Q: The target is a pyridoxamine 5'-phosphate oxidase family protein from Bacillota.

Target sequence: METEFEKQQALFWQQVGEHGCMVLSTSLHDEVTSRMMSFLLLEGELWFQTDRRFQKYRQLRENPRVSLCRDNMTIQGLCREVGRPSDNPAFCEKYRQFFSRSYRLYTGLEEERLFAITPVKAQKWMYDEDGQPYVETLDFRQRVYEKEAYPCQKSSCPSF

Starting minibinder: MKIHVEIDVGGQFIEILADNITEEEKKKLKEKAKEILKLEPLLSADTVGYELEKFLEEIRNES

Co-folded model of the target and the binder:
């Protein structure tokens, strides 16, 4: 029997898609940097490649905690280095298909490194049919799905 | 030798490897990145960085 978590996880991944672009935030010693990255969804993890000479690589080497954002979706995750992307046929097959320019330019370079992000928590900001905001949360560690109304005041002034 | 250089473009942290970039060159790279992202706003930062490295070589070869 499919659990509510499993059902909602499948819907969340369907919205993320097999491939896509998301903003990746990395950090180390209170320095946070963010940039657009290209991702593949492979077996419930988000995979990407980058150059080991970059600051984001140095940040990830010491701090695996990352945040991803696209549209109304956020994902908090733990990022691990897997190796060289050229040594991973499953990654290469899909990356060549969906990100062919990046594949031709970078995937074979000695300095390129492959990362996988294991999701810890995902959230999606939503509105119901009456326009009221709510948040859907997937907790991947506890395997819990929650849907919670976001507190708002319809008569709130946009004052400060 | 090439060193890490960061270009902040619209809040994105774009990274490239280049030799001794001047302040004038950095300004030109920022403007070029804005042009690229205007046409392809979802392009990955590493790919934008590649285009910037190419552009830097072009402007240096024109001198």

All structures and binding outcomes here are computed predictions, not measurements.

The first step makes H4Y and Q12I in the binder. How does it fare?

A: It ranks far lower than the start, which is kept. Tyr4 hydrogen-bonds to target Gln55, which His4 only grazed, while binder Phe13 loses its contact there. Ile12 rests against target Arg35 but cannot replace Gln12's hydrogen bond to the backbone of target Met36. Either mutation could be responsible.

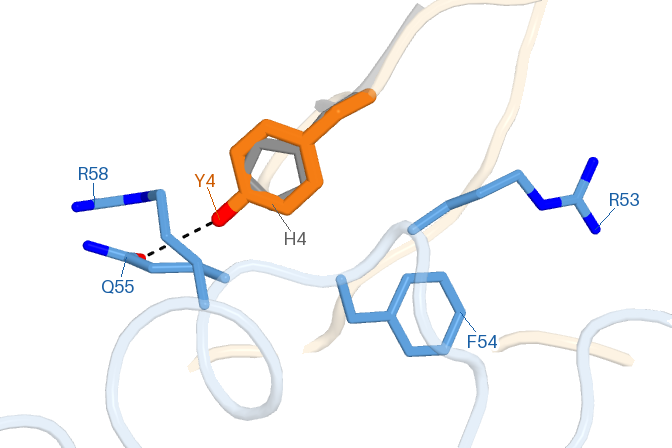
H4Y near target Phe54, Gln55 and Arg58, with the old side chain gray, the new one orange and target residues blue. Each close-up shows one of several predicted models, with close polar atoms joined by dashes; the discussion ignores those that don't recur across predictions.

Q: What about L42F and S44D, in the loop before helix 2?

A: Predicted affinity rises sharply, making this the best design so far. Phe42 settles against target Cys21, which Leu42 hardly reached. Asp44 keeps serine's contact with target Met37 and adds hydrogen bonds to the target's Ser38 backbone and Tyr106. Binder Leu43 and Thr47 also gain contacts. A larger ring and a carboxylate that readily accepts hydrogen bonds may both help seat this loop.

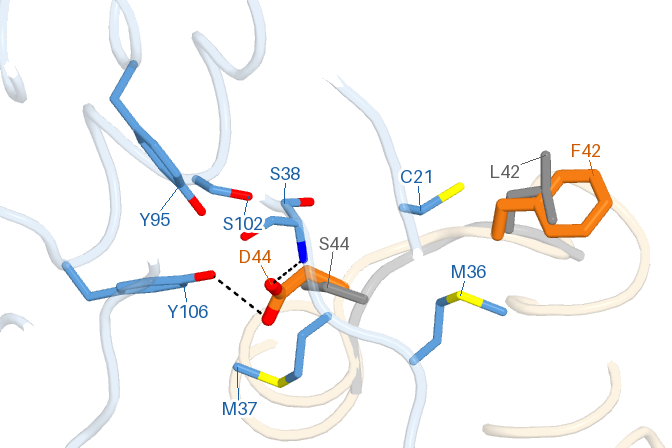
S44D and L42F with target Cys21, Met37, Ser38 and Tyr106.

Q: With those two carried forward, what do K2L, E15L and T47L do?

A: The variant comes out far behind in the prediction, with no reliable placement on the target. Lys2 made little contact, but Glu15 formed a salt bridge with target Lys56, and Thr47 hydrogen-bonded to target Ser102 and Tyr106. Leucine side chains can do neither, which may explain the drop.

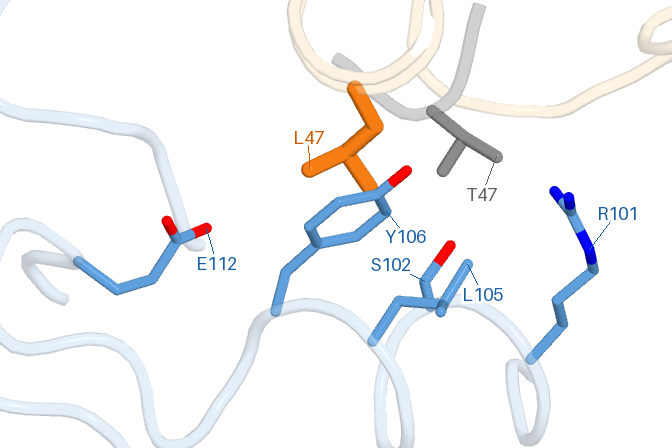
T47L beside target Arg101, Ser102 and Tyr106.

Q: And D44S with D46E?

A: Predicted affinity falls steeply. Returning to Ser44 gives up the bonds to target Ser38 and Tyr106, and binder Glu40, Phe42 and Leu43 lose contacts too. Glu46, in helix 2, keeps aspartate's hydrogen bond to target Thr50 and salt bridge to Lys56, though its extra length might displace the loop.

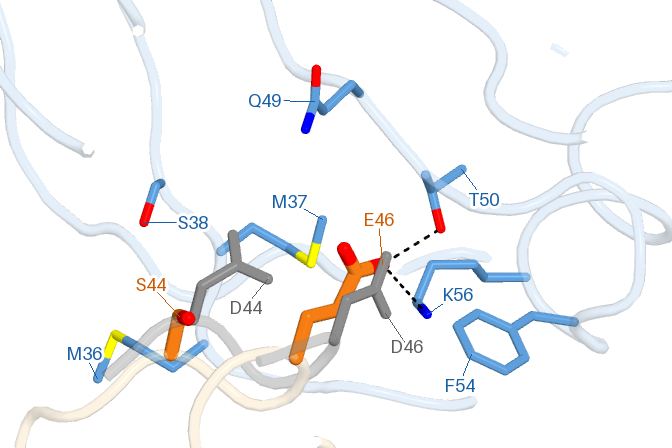
D46E and D44S with target Ser38, Thr50 and Lys56.

Q: How do K2R, Q12Y and E40I compare?

A: They rank far below the best design so far. Arg2 puts a positive charge near target Arg53, Tyr12 touches target Met36 without glutamine's hydrogen bond, and Ile40 gives up the salt bridge to target Arg101. Each is a plausible cost.

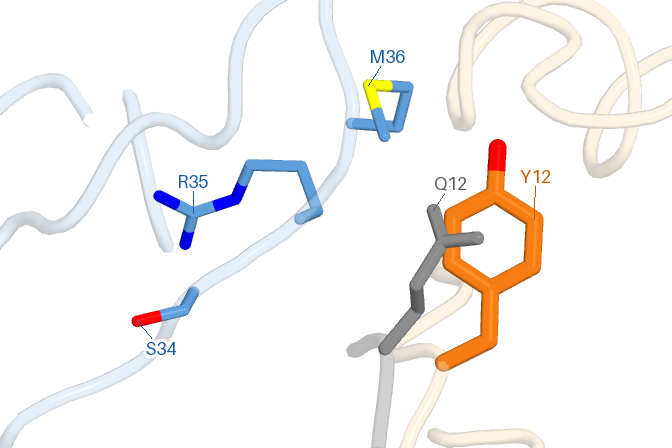
Q12Y beside target Ser34, Arg35 and Met36.

Q: What happens with E15W and D44F?

A: This pair ranks much lower, and its binding position is uncertain. Both mutations replace a carboxylate that bonded to target backbone, at Gln55 and Lys56 for Glu15 and at Ser38 for Asp44. Bulky rings probably suit these polar sites poorly.

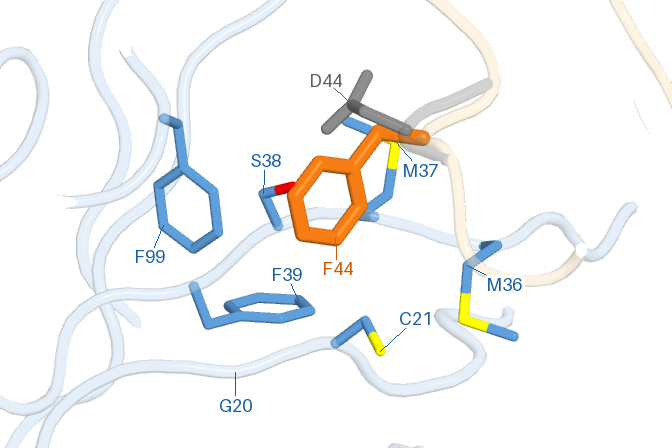
D44F overlaid on the earlier design's pose, near target Met37, Ser38 and Phe39.

Q: What comes of F13S, E15F and D46T?

A: Predicted affinity drops a long way, and no dependable complex emerges. The step removes the Phe13 ring that lay against target Thr33 and Gln55, along with both acids that paired with target Lys56. Leaving that lysine without partners is one likely cost.

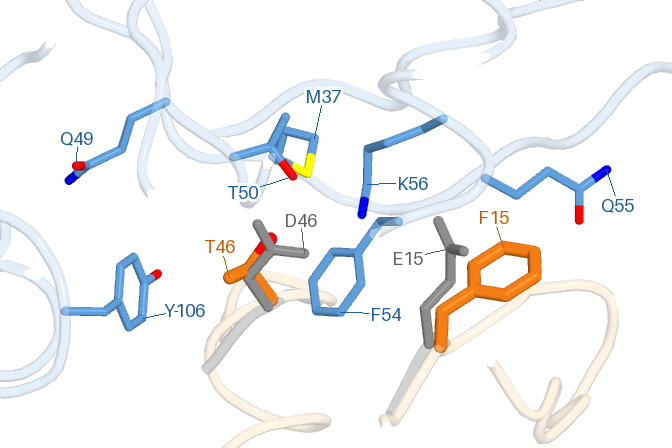
D46T and E15F overlaid on the earlier pose, with target Thr50, Phe54 and Lys56.

Q: And D44K with Y50R?

A: They land far behind in the prediction, without a clear bound arrangement. Lysine reverses Asp44's charge and cannot accept hydrogen bonds as it did. Arginine replaces a ring that touched target Leu105, but this step cannot separate the two effects.

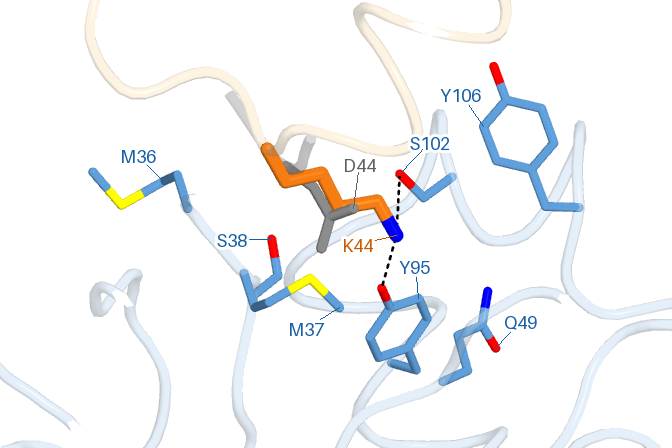
D44K near target Met37, Ser38 and Tyr106.

Q: What do H4S, F13T and Y50F give?

A: The design ranks higher and becomes the best so far. Ser4 touches target Phe54, whereas His4 had no steady partner. Thr13, a residue well suited to strands, keeps the contact with target Thr33 and the backbone pairing with Ser34. Phe50 meets target Leu105 as tyrosine did, and binder Asp44 gains a further hydrogen bond to target Ser38. No single mutation can take the credit.

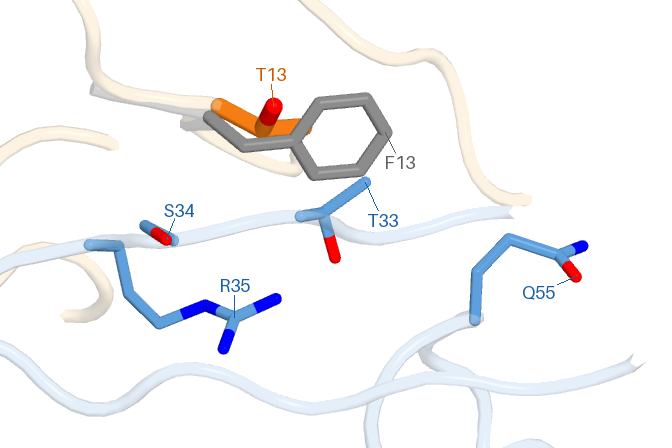
F13T beside target Thr33, Ser34 and Gln55.

Q: Keeping those three as well, what about E15F and T47M?

A: Predicted affinity falls heavily, and the binder has no convincing placement. Both new side chains are nonpolar, removing Glu15's bonds to target Gln55 and Lys56 and Thr47's to target Ser102 and Tyr106. Added hydrophobic bulk seems a poor substitute.

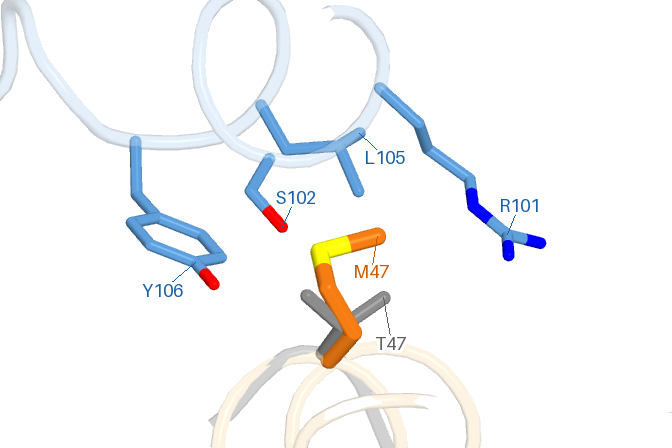
T47M overlaid on the earlier pose, near target Ser102, Leu105 and Tyr106.

Q: How does a step with E15W, L17I and D44E turn out?

A: It ranks far lower, with the complex left uncertain. Trp15 cannot form the salt bridge to target Lys56, and Ile17 reshapes a side chain that lay against target Arg53 and Phe54. Glu44 keeps its charge but may be too long for the site at target Ser38, though the other mutations obscure that.

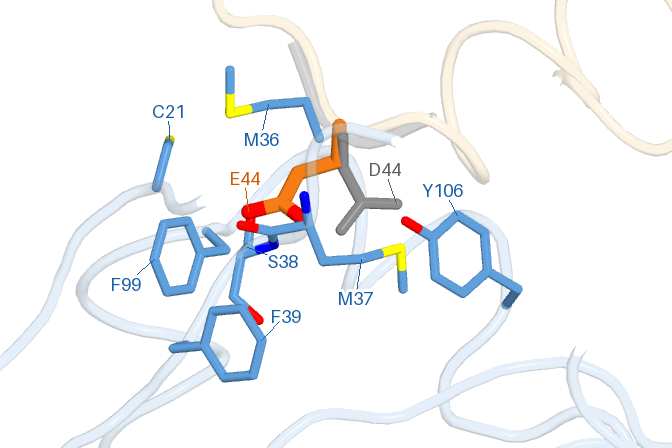
D44E overlaid on the earlier pose, with target Met37, Ser38 and Tyr106.

Q: And T13N with E15V, both on strand 2?

A: The prediction puts them far behind and offers no trustworthy pose. Asn13 could in principle keep the backbone bond to target Ser34. Valine lacks the reach and charge that Glu15 used at target Gln55 and Lys56, making it the likelier cause.

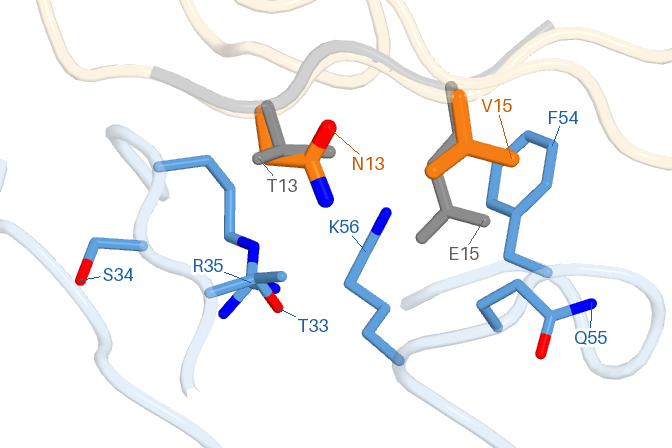
E15V and T13N overlaid on the earlier pose, near target Ser34, Gln55 and Lys56.

Q: What follows from T13S and D46Q?

A: There is a large fall in predicted affinity. Ser13 keeps threonine's contacts, but neutral Gln46 leaves target Thr50 and Lys56 to bond with Gln49, Ser102 and Glu112. Binder Glu40, Phe42 and Asp44 lose contacts too, suggesting that the new bonds come at the loop's expense.

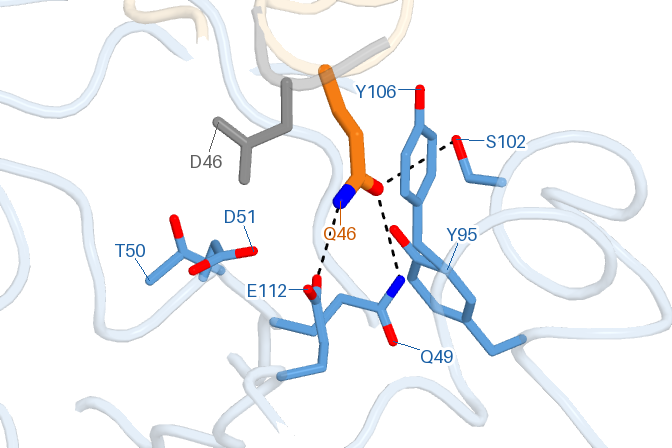
D46Q among target Gln49, Thr50, Ser102 and Glu112.

Q: What about D46E with V48I?

A: This variant also ranks far lower. Glu46 retains the bonds to target Thr50 and Lys56, and neither Val48 nor Ile48 steadily touches the target, so the local contacts explain little. Elsewhere, binder Thr13 loses target Thr33 and binder Glu40 loses target Arg101, perhaps reflecting a shifted fit.

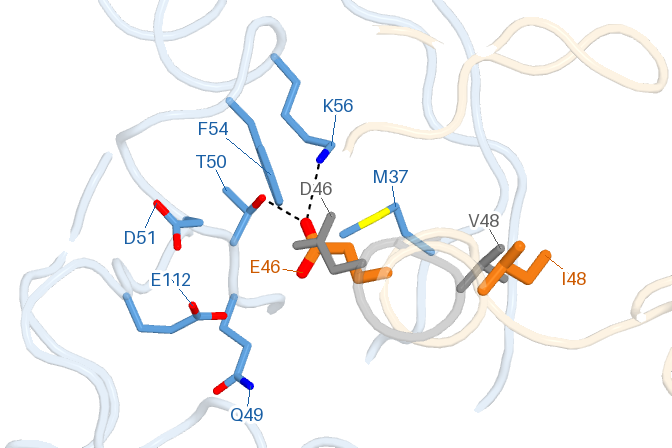
D46E and V48I with target Met37, Thr50 and Lys56.

Q: How do F42R, D44L and F50H fare?

A: They come out far behind in the prediction, lacking a well-defined pose. More polar residues replace the rings that met target Cys21, Met36 and Leu105, while leucine removes the hydrogen bonds to target Ser38 and Tyr106. Any of these could be a mismatch.

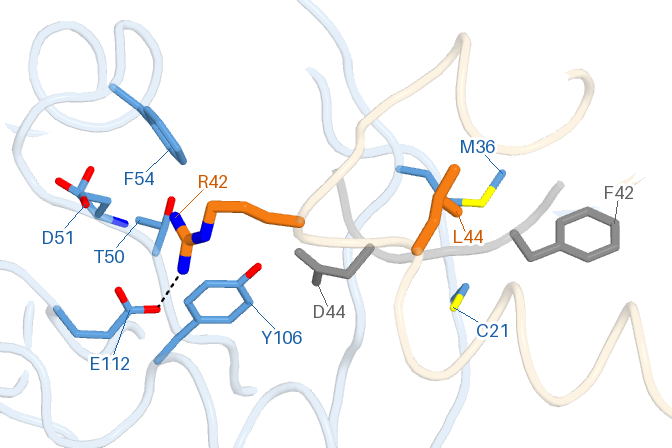
D44L and F42R with target Cys21, Met36 and Tyr106.

Q: And F42Y, L43F and D44G together?

A: Predicted affinity is much lower, and the binder cannot be placed with confidence. The first two enlarge side chains that rested on target Cys21, Met36 and Arg101. Glycine removes Asp44's carboxylate and may make the loop too flexible.

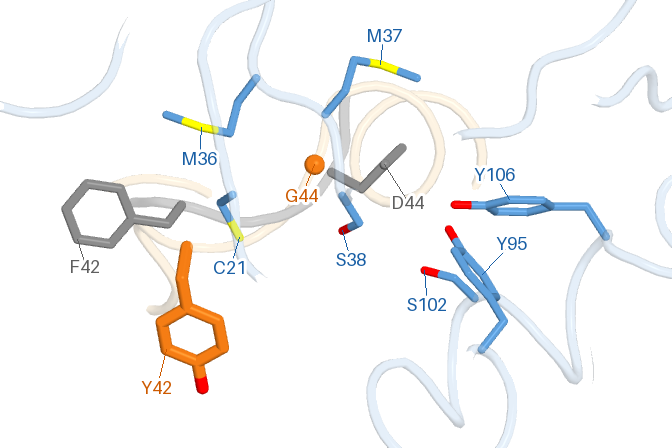
D44G and F42Y overlaid on the earlier pose, near target Cys21, Ser38 and Tyr106.

Q: What do S4A, L43A and F50R do?

A: The ranking is about level, so they are not adopted. Ala4 still touches target Phe54, while Ala43 loses leucine's contact with target Arg101, as do binder Glu40 and Thr47. Arg50 trades target Leu105 for salt bridges with Asp51 and Glu112, albeit near the like charge of Arg53. Gains and losses may cancel. Arginine being tolerated here also hints that D44K drove the earlier fall with Y50R.

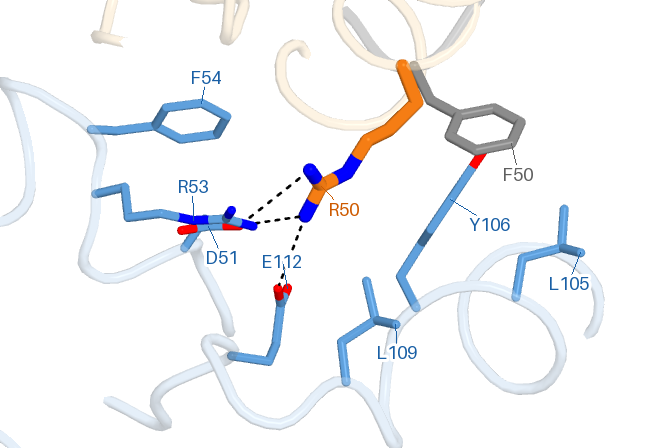
F50R among target Asp51, Arg53, Leu105 and Glu112.

Q: Which design is best overall?

A: The one carrying L42F, S44D, H4S, F13T and Y50F. It ranks far above the start, with a confidently predicted interface.

Its sequence: MKISVEIDVGGQTIEILADNITEEEKKKLKEKAKEILKLEPFLDADTVGFELEKFLEEIRNES

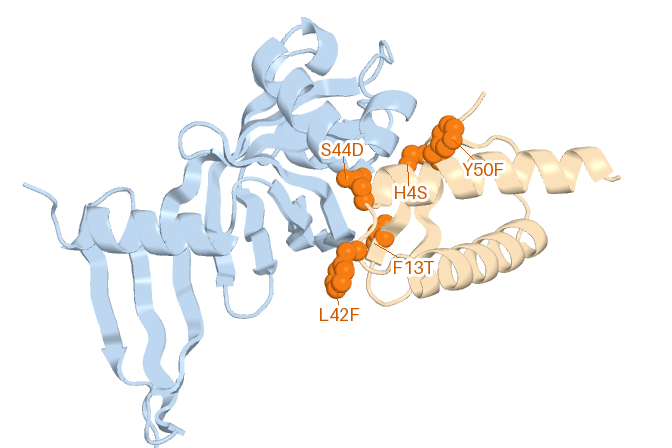
The whole final complex, with the target pale blue, the binder pale orange and side chains that differ from the start as orange spheres.

Q: What does this target want from a binder?

A: The predictions favor precisely placed acids: Glu15 at target Gln55 and Lys56, Asp44 at target Ser38 and Tyr106, and Asp46 at target Thr50 and Lys56. Every step replacing one ranks far lower, even when aspartate becomes glutamate, although each includes other mutations.

Around them, the favored design pairs the backbones of binder Thr13 and Ala45 with target Ser34 and Met36. It keeps hydrogen-bonding side chains at Gln12 and Thr47, and Glu40 opposite target Arg101. Nonpolar packing comes from Leu17 on target Arg53 and Phe54, Phe42 on target Cys21 and Met36, and Phe50 on target Leu105.

Binder positions 4, 13, 43 and 50 appear to allow some variety. The predictions argue against swapping the polar anchors for hydrophobic residues, or changing the length or charge of the key acids.